# A nanobody against a NifU domain

How does a protein grip a surface where greasy side chains, exposed backbone and charged groups lie close together? It has to cover the nonpolar parts while leaving the polar ones a partner or access to water. That is the problem posed by this site on a nitrogen-fixing NifU domain protein from Zymomonas.

Target sequence: MDLQQHQQDIVIAIEEIRPTLKRDGGDCEFICIEDNKVIVRMTGSCIQCQLSTLTVHGIQKTLIDRIGVPLRVIPMPPGH

Starting nanobody: EVQLVESGGGLVQAGGSLRLSCVASGIISDDDILAWYRQPPGNERDWVATIDFENPNYADSVKGRFTVSRDNAKNTLYLQMNSLEPEDTATYYCWDLDNEIWGQGTLVTVSS

Backbone model:
């Protein structure tokens, strides 16, 4: 069972999370799905804070609660 | 290396109950995401339930009838299936997302 069939729902869920992240000075951008992984780019005032386990896990929990199927959120390494 | 073995399947009449177990041969981390899938005869494998820590999620078709749980001390994932219907007939598989490993499956047959 491929996570790709849930892509639109995942993108919608991420868009719903973004206002909360922006309120705290950050942001989360959907990049792609690889197998059971949702690849995102975390941006904002403190990249180390945005890559924290608590922030990434919170996004992941929200997606799993919304979508139901098992998935892992993987932040891209910092870059250009 | 983690291996998963399902058990507890069998033949049951509609309205009955079964409890499936999935025992892992290796260490399962507390934060591993575990799931149950099922494959009805002649069909594709369908998602049934997910457990993330102690937070369960269910497919609409089983919500209220099935309960997923885990016992980390025993490296075991459970699926309690109540009020079974013939449509629940399938081979049931456990899935460990982080290790990317399926079990070999256990057959559940629900007769009318």
């Amino acid at each position: 069972m491929d996570l790709q069939q849930h892509q639109q729902d995942i993108v919608i869920a991420i868009e719903e999370i973004r206002p909360t992240l922006k309120r705290d000075g950050g942001d989360c951008e959907f990049i792609c799905i690889e197998d059971n992984k949702v690849i995102v780019r975390m941006t904002g005032s403190c990249i180390q804070c945005q890559l924290s386990t608590l922030t990434v896990h919170g996004i992941q929990k929200t997606l799993i609660d919304r979508i139901g199927v098992p998935l892992r959120v993987i932040p891209m390494p910092p870059g250009h | 290396e983690v291996q998963l073995v399902e058990s507890g399947g069998g033949l049951v009449q509609a309205g009955g109950s079964l409890r499936l177990s999935c025992v892992a041969s290796g260490i399962i981390s507390d934060d591993d995401i575990l799931a149950w899938y099922r494959q009805p005869p002649g069909n594709e494998r369908d998602w049934v339930a997910t457990i993330d820590f102690e937070n369960p999620n269910y497919a609409d078709s089983v919500k209220g009838r099935f309960t997923v749980s885990r016992d980390n001390a025993k490296n075991t994932l459970y699926l309690q299936m109540n009020s079974l219907e013939p449509e629940d007939t399938a081979t049931y598989y456990c899935w460990d997302l982080d290790n990317e490993i399926w079990g070999q499956g256990t057959l559940v047959t629900v007769s009318s």

Every structure here is computed, and every binding verdict comes from a prediction rather than a measurement. Residues are numbered sequentially along each chain, without an antibody numbering scheme.

The site comprises a helix running through target H57 to D65, a loop from G68 to L71, strand residues K37 and R72, and loop residues M1 and N36. All swaps are in the binder. Each mutant is made from the running best, initially the starting nanobody, and compared with it.

## CDR2 and CDR3 around the target loop

What's the binding verdict on N57F with L97F?

Prediction: Unfavorable, with much weaker binding. In the running best, binder N57 in CDR2 rests against target I64 and G68. Binder L97 in CDR3 nestles among target N36, P70, L71 and R72, and has a backbone hydrogen bond to N36. The mutant has no dependable pose, so its contacts are unknown. Either rigid ring may be too bulky for its place.

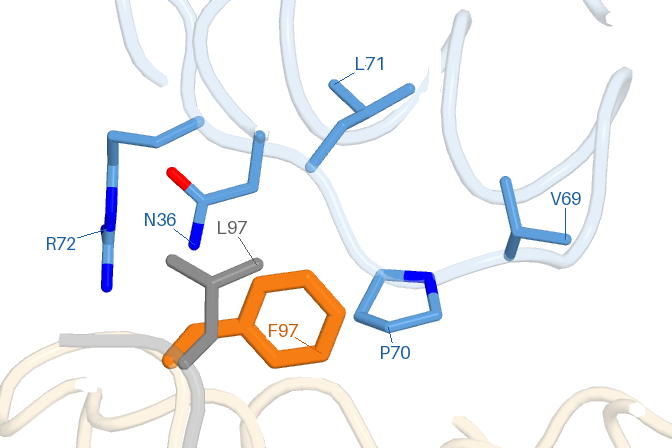
L97F is overlaid on the earlier pose near target N36, P70, L71 and R72, with the old side chain gray, the new one orange and target residues blue. The close-ups each come from a single predicted structure, whose polar contacts are dashed; the text goes by what most predictions agree on, which may be fewer bonds.

True or false: the F53M and N57D mutant would outperform the running best in binding the target.

Prediction: False, it would fall far short, with no reliable placement on the target. Binder F53 in CDR2 has no lasting target contact to lose. N57D keeps the side chain's size but puts a negative charge beside target I64 and G68. That could be costly, although the two swaps cannot be separated.

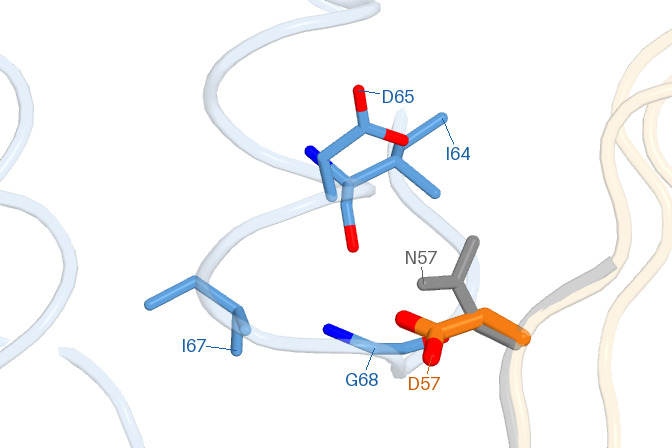
N57D is set on the earlier pose beside target I64, D65 and G68.

Would F53L with D98S help or hurt the interaction?

Prediction: Hurt, badly. Binder D98 in CDR3 forms a salt bridge with target R72, which neutral serine cannot reproduce. This is a plausible reason why the complex becomes uncertain, but F53L may contribute too.

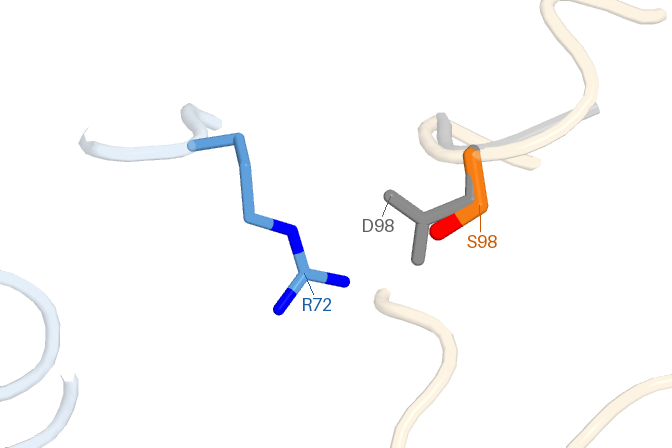
D98S is shown on the earlier pose with target R72.

What's the binding verdict on W95Q?

Prediction: Strongly unfavorable, and the mutant finds no convincing pose. Binder W95 in CDR3 only grazes target N36 and P70, so its contacts do not explain a loss this large. The broad ring may support the nanobody's own binding face in a way that glutamine cannot.

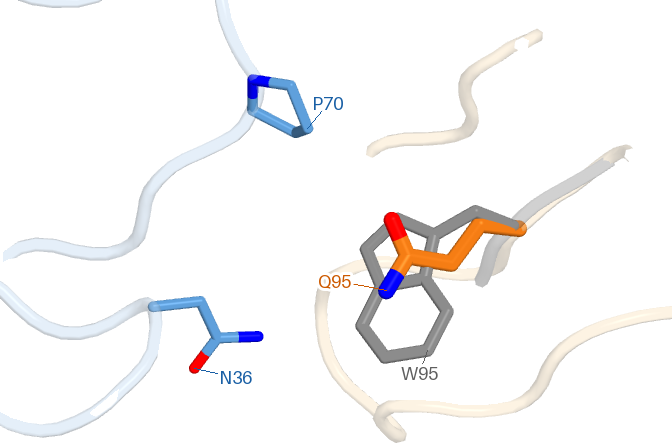
W95Q is overlaid on the earlier pose near target N36 and P70.

True or false: N57F alone would outperform the running best.

Prediction: False, it would do far worse. This swap is enough to unsettle the modelled complex without L97F. Target I64 and G68 might look like good neighbors for a ring, yet the results with phenylalanine and aspartate suggest that binder position 57 suits a small, neutral amide.

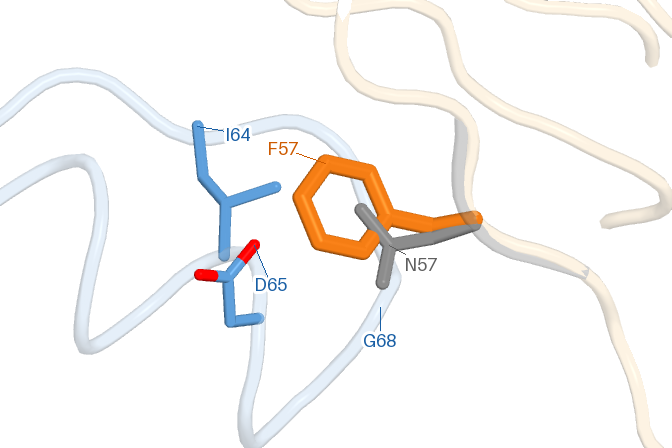
N57F is placed on the earlier pose next to target I64, D65 and G68.

## CDR1 and the patch around P70

Would D31W with I33L help or hurt?

Prediction: Hurt, by a wide margin. In CDR1, binder D31 has a backbone hydrogen bond to target R72, while binder I33 lies against target I64, P70 and R72. Tryptophan replaces a charge with bulk, and leucine moves the side chain's branch outward. Either could explain the lack of a trustworthy pose.

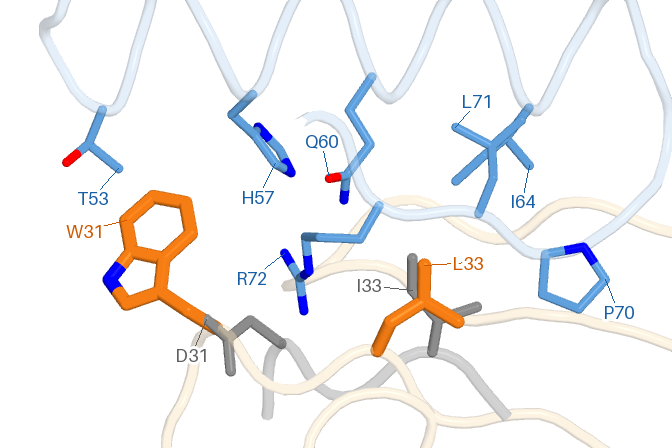
I33L and D31W are shown with target residues including H57, I64, P70 and R72.

What's the binding verdict on T50D?

Prediction: Unfavorable, with a large loss and no clear binding arrangement. Binder T50 in CDR2 does two jobs, hydrogen bonding to the backbone of target G68 and leaning on P70. Aspartate lacks both threonine's hydroxyl donor and its methyl group, and probably buries a charge at this spot.

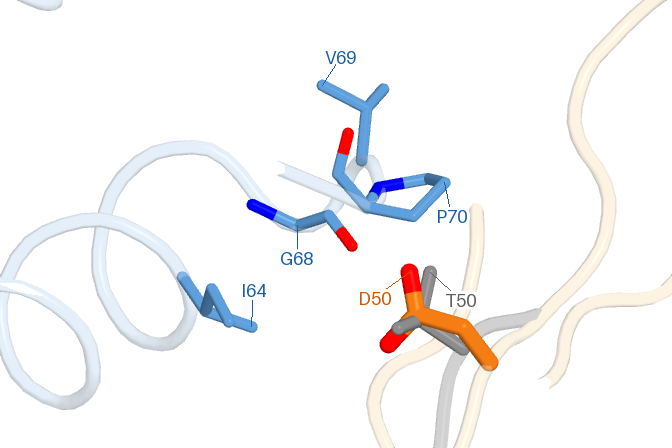
T50D is laid onto the earlier pose by target G68, V69 and P70.

True or false: I33Y with A35R would outperform the running best.

Prediction: False, it would trail far behind. Binder I33 and A35, both in CDR1, meet target P70 with nonpolar side chains. Tyrosine and arginine are considerably larger, and arginine is also charged. Crowding is a reasonable guess, though no firm pose is available to show it.

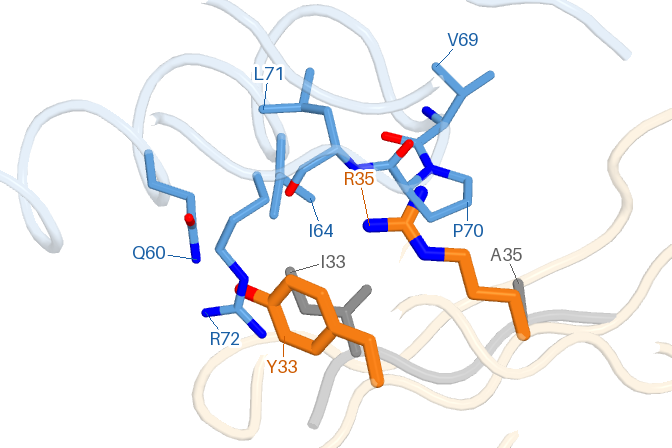
I33Y and A35R are overlaid on the earlier pose near target I64, P70 and R72.

Would A35V with L97Y help or hurt?

Prediction: Hurt, severely, leaving the binder's position unresolved. Both swaps enlarge residues that already touch target P70, which may leave too little room. Neither position has been changed alone, so the blame cannot be assigned.

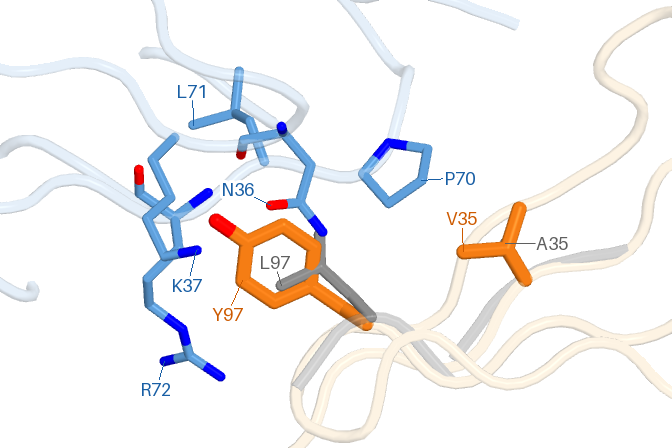
L97Y and A35V are set on the earlier pose with target N36, P70, L71 and R72.

What's the binding verdict on D32W?

Prediction: Unfavorable, with much weaker binding and no credible pose. Binder D32 in CDR1 merely brushes target R72, too little contact to account for the result. Losing a nearby negative charge or reshaping the loop might be responsible.

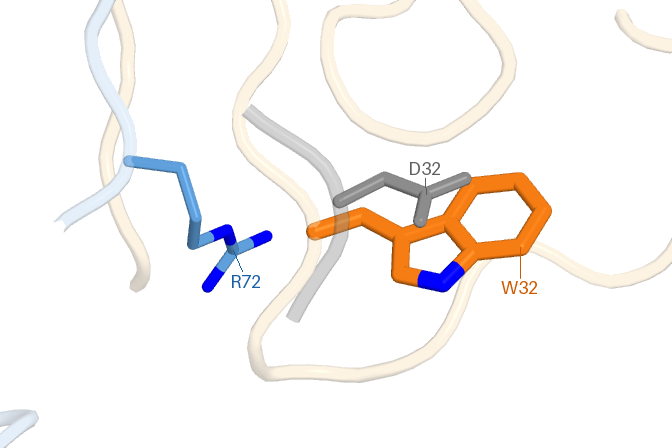
D32W is shown with target R72.

## The polar contacts at R72, G68 and D65

True or false: D31E with D98E would outperform the running best.

Prediction: False, it would underperform, plainly but less drastically than the preceding mutants. Both binder aspartates contact target R72, and glutamate keeps their charge while adding a carbon. The pose is still uncertain, suggesting that reach matters along with charge at one or both positions.

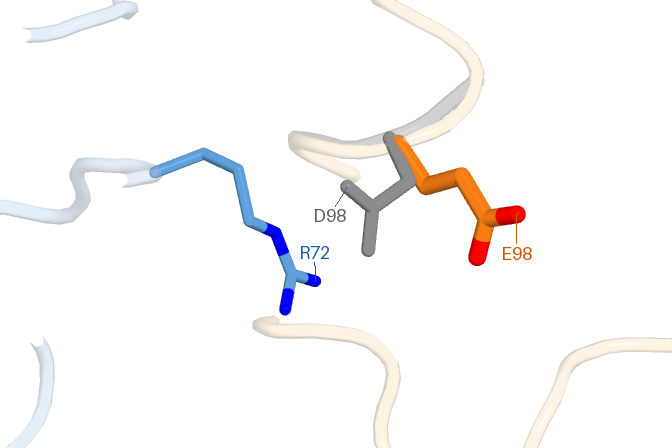
D98E is overlaid on the earlier pose beside target R72.

Would T50W help or hurt?

Prediction: Hurt, greatly, with no settled complex. Tryptophan could in principle stack on a proline, but it is far larger than the threonine that fits against target G68 and P70. Taken with T50D, this suggests that the position needs both small size and a neutral hydrogen-bonding group.

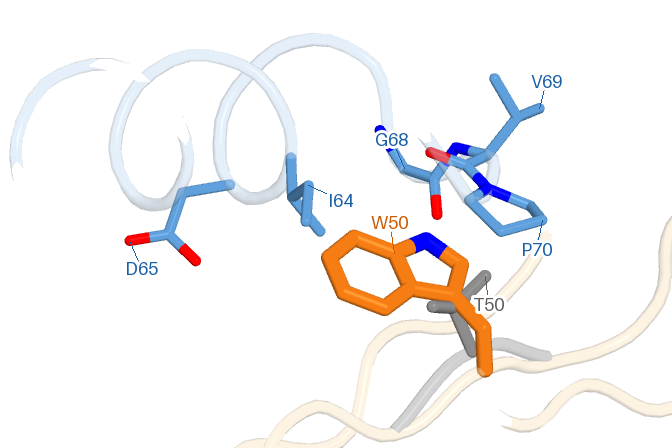
T50W is placed on the earlier pose among target I64, G68, V69 and P70.

What's the binding verdict on D98G?

Prediction: Strongly unfavorable, and the model cannot place the binder with confidence. Glycine removes the salt bridge to target R72 and may also loosen CDR3. Since this swap stands alone, it shows that binder D98 matters, in keeping with the serine and glutamate mutants.

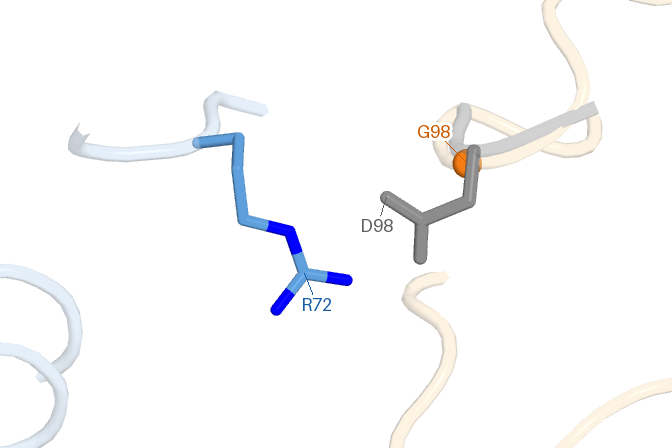
D98G is laid onto the earlier pose near target R72.

True or false: I33L with N55E would outperform the running best.

Prediction: False, it would do far worse and lacks a reliable pose. Binder N55 in CDR2 hydrogen bonds to target D65, and glutamate would set one negative charge against another. Repulsion is plausible, but leucine also changes the shape presented to target P70.

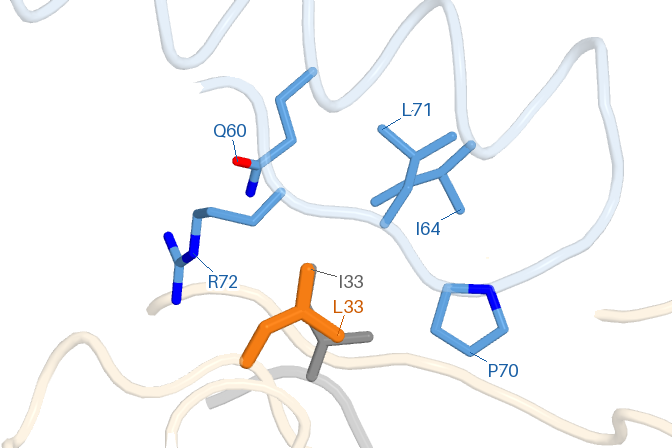
I33L is shown with target I64, P70, L71 and R72.

## CDR1 and CDR2 between the helix and R72

Would D30S with D52W help or hurt?

Prediction: Help, substantially. This mutant becomes the running best, and both swaps carry forward. Binder D52 in CDR2 touches only target I64, whereas W52 spreads across H57, Q60, K61 and I64. A flat ring can cover both the isoleucine and the carbon-rich parts of its polar neighbors.

Binder position 30 in CDR1 has no persistent target contact before or after. Elsewhere, binder D31 gains a salt bridge to target R72 and binder W95 settles against target N36, while binder N57 loses touch with target G68. The new helix contacts make W52 the likelier cause of the gain, but no mutant isolates it.

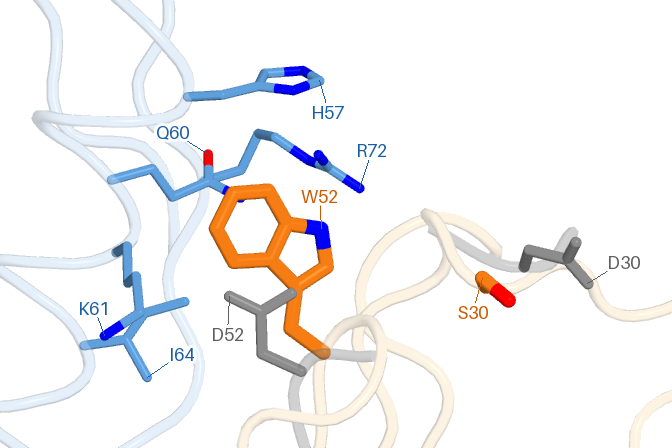
D52W and D30S are shown with target H57, Q60, K61, I64 and R72.

What's the binding verdict on D31H?

Prediction: Unfavorable, with much weaker binding and no dependable pose. Binder D31 now holds target R72 through both a backbone hydrogen bond and a salt bridge. Histidine cannot supply the negative charge. Together with the tryptophan and glutamate mutants, this points toward a short acidic side chain here.

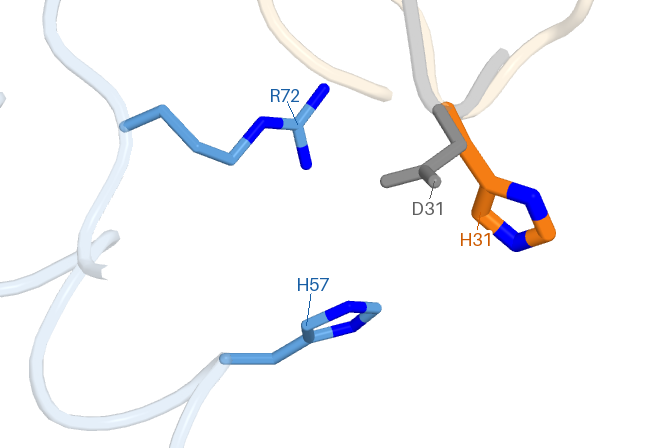
D31H is shown with target H57 and R72.

True or false: I33V would outperform the running best.

Prediction: True, by a clear margin, and the swap is kept. Binder I33 touches target P70 and R72 in the running best, while V33 touches only P70, and binder N57 regains target G68. Valine keeps isoleucine's branch next to the backbone but is one carbon smaller, which may let the surfaces settle together. The earlier mutants containing leucine or tyrosine fit this reading, though each has a second swap.

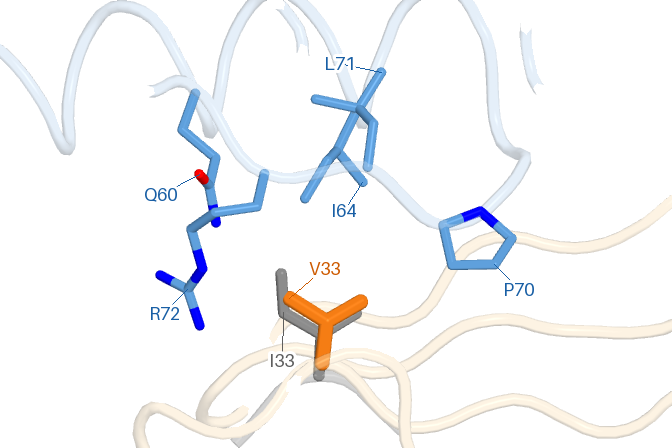
I33V is shown with target I64, P70, L71 and R72.

## What the target wants

The best design overall carries D30S, I33V and D52W. It is predicted to bind far better than the start, with moderate confidence in the modelled interface.

Final nanobody: EVQLVESGGGLVQAGGSLRLSCVASGIISSDDVLAWYRQPPGNERDWVATIWFENPNYADSVKGRFTVSRDNAKNTLYLQMNSLEPEDTATYYCWDLDNEIWGQGTLVTVSS

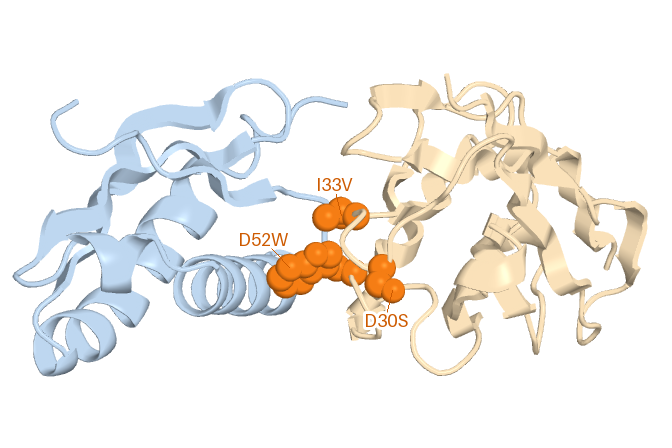
The whole final complex shows the target in pale blue and the binder in pale orange, with side chains that differ from the start as orange spheres.

The predictions favor a close, largely nonpolar fit around target P70. Binder V33, A35 and L97 provide compact side chains, supported by W95 and the framework aromatics Y37 and W47. Binder T50 adds a small hydrogen-bonding group for the backbone of target G68.

Along the target helix, they favor the design with a broad aromatic at binder position 52, where neighboring F53 now also reaches target H57. Neutral amides at binder N55 and N57 both hydrogen bond to target D65. Target R72 is best served by the short acids at binder D31 and D98.

The predictions argue against extra bulk around target P70 and G68, new negative charge near target G68 or D65, and removing or lengthening the partners of target R72. They also favor leaving binder D32 and W95 in place, however light their starting contacts appear.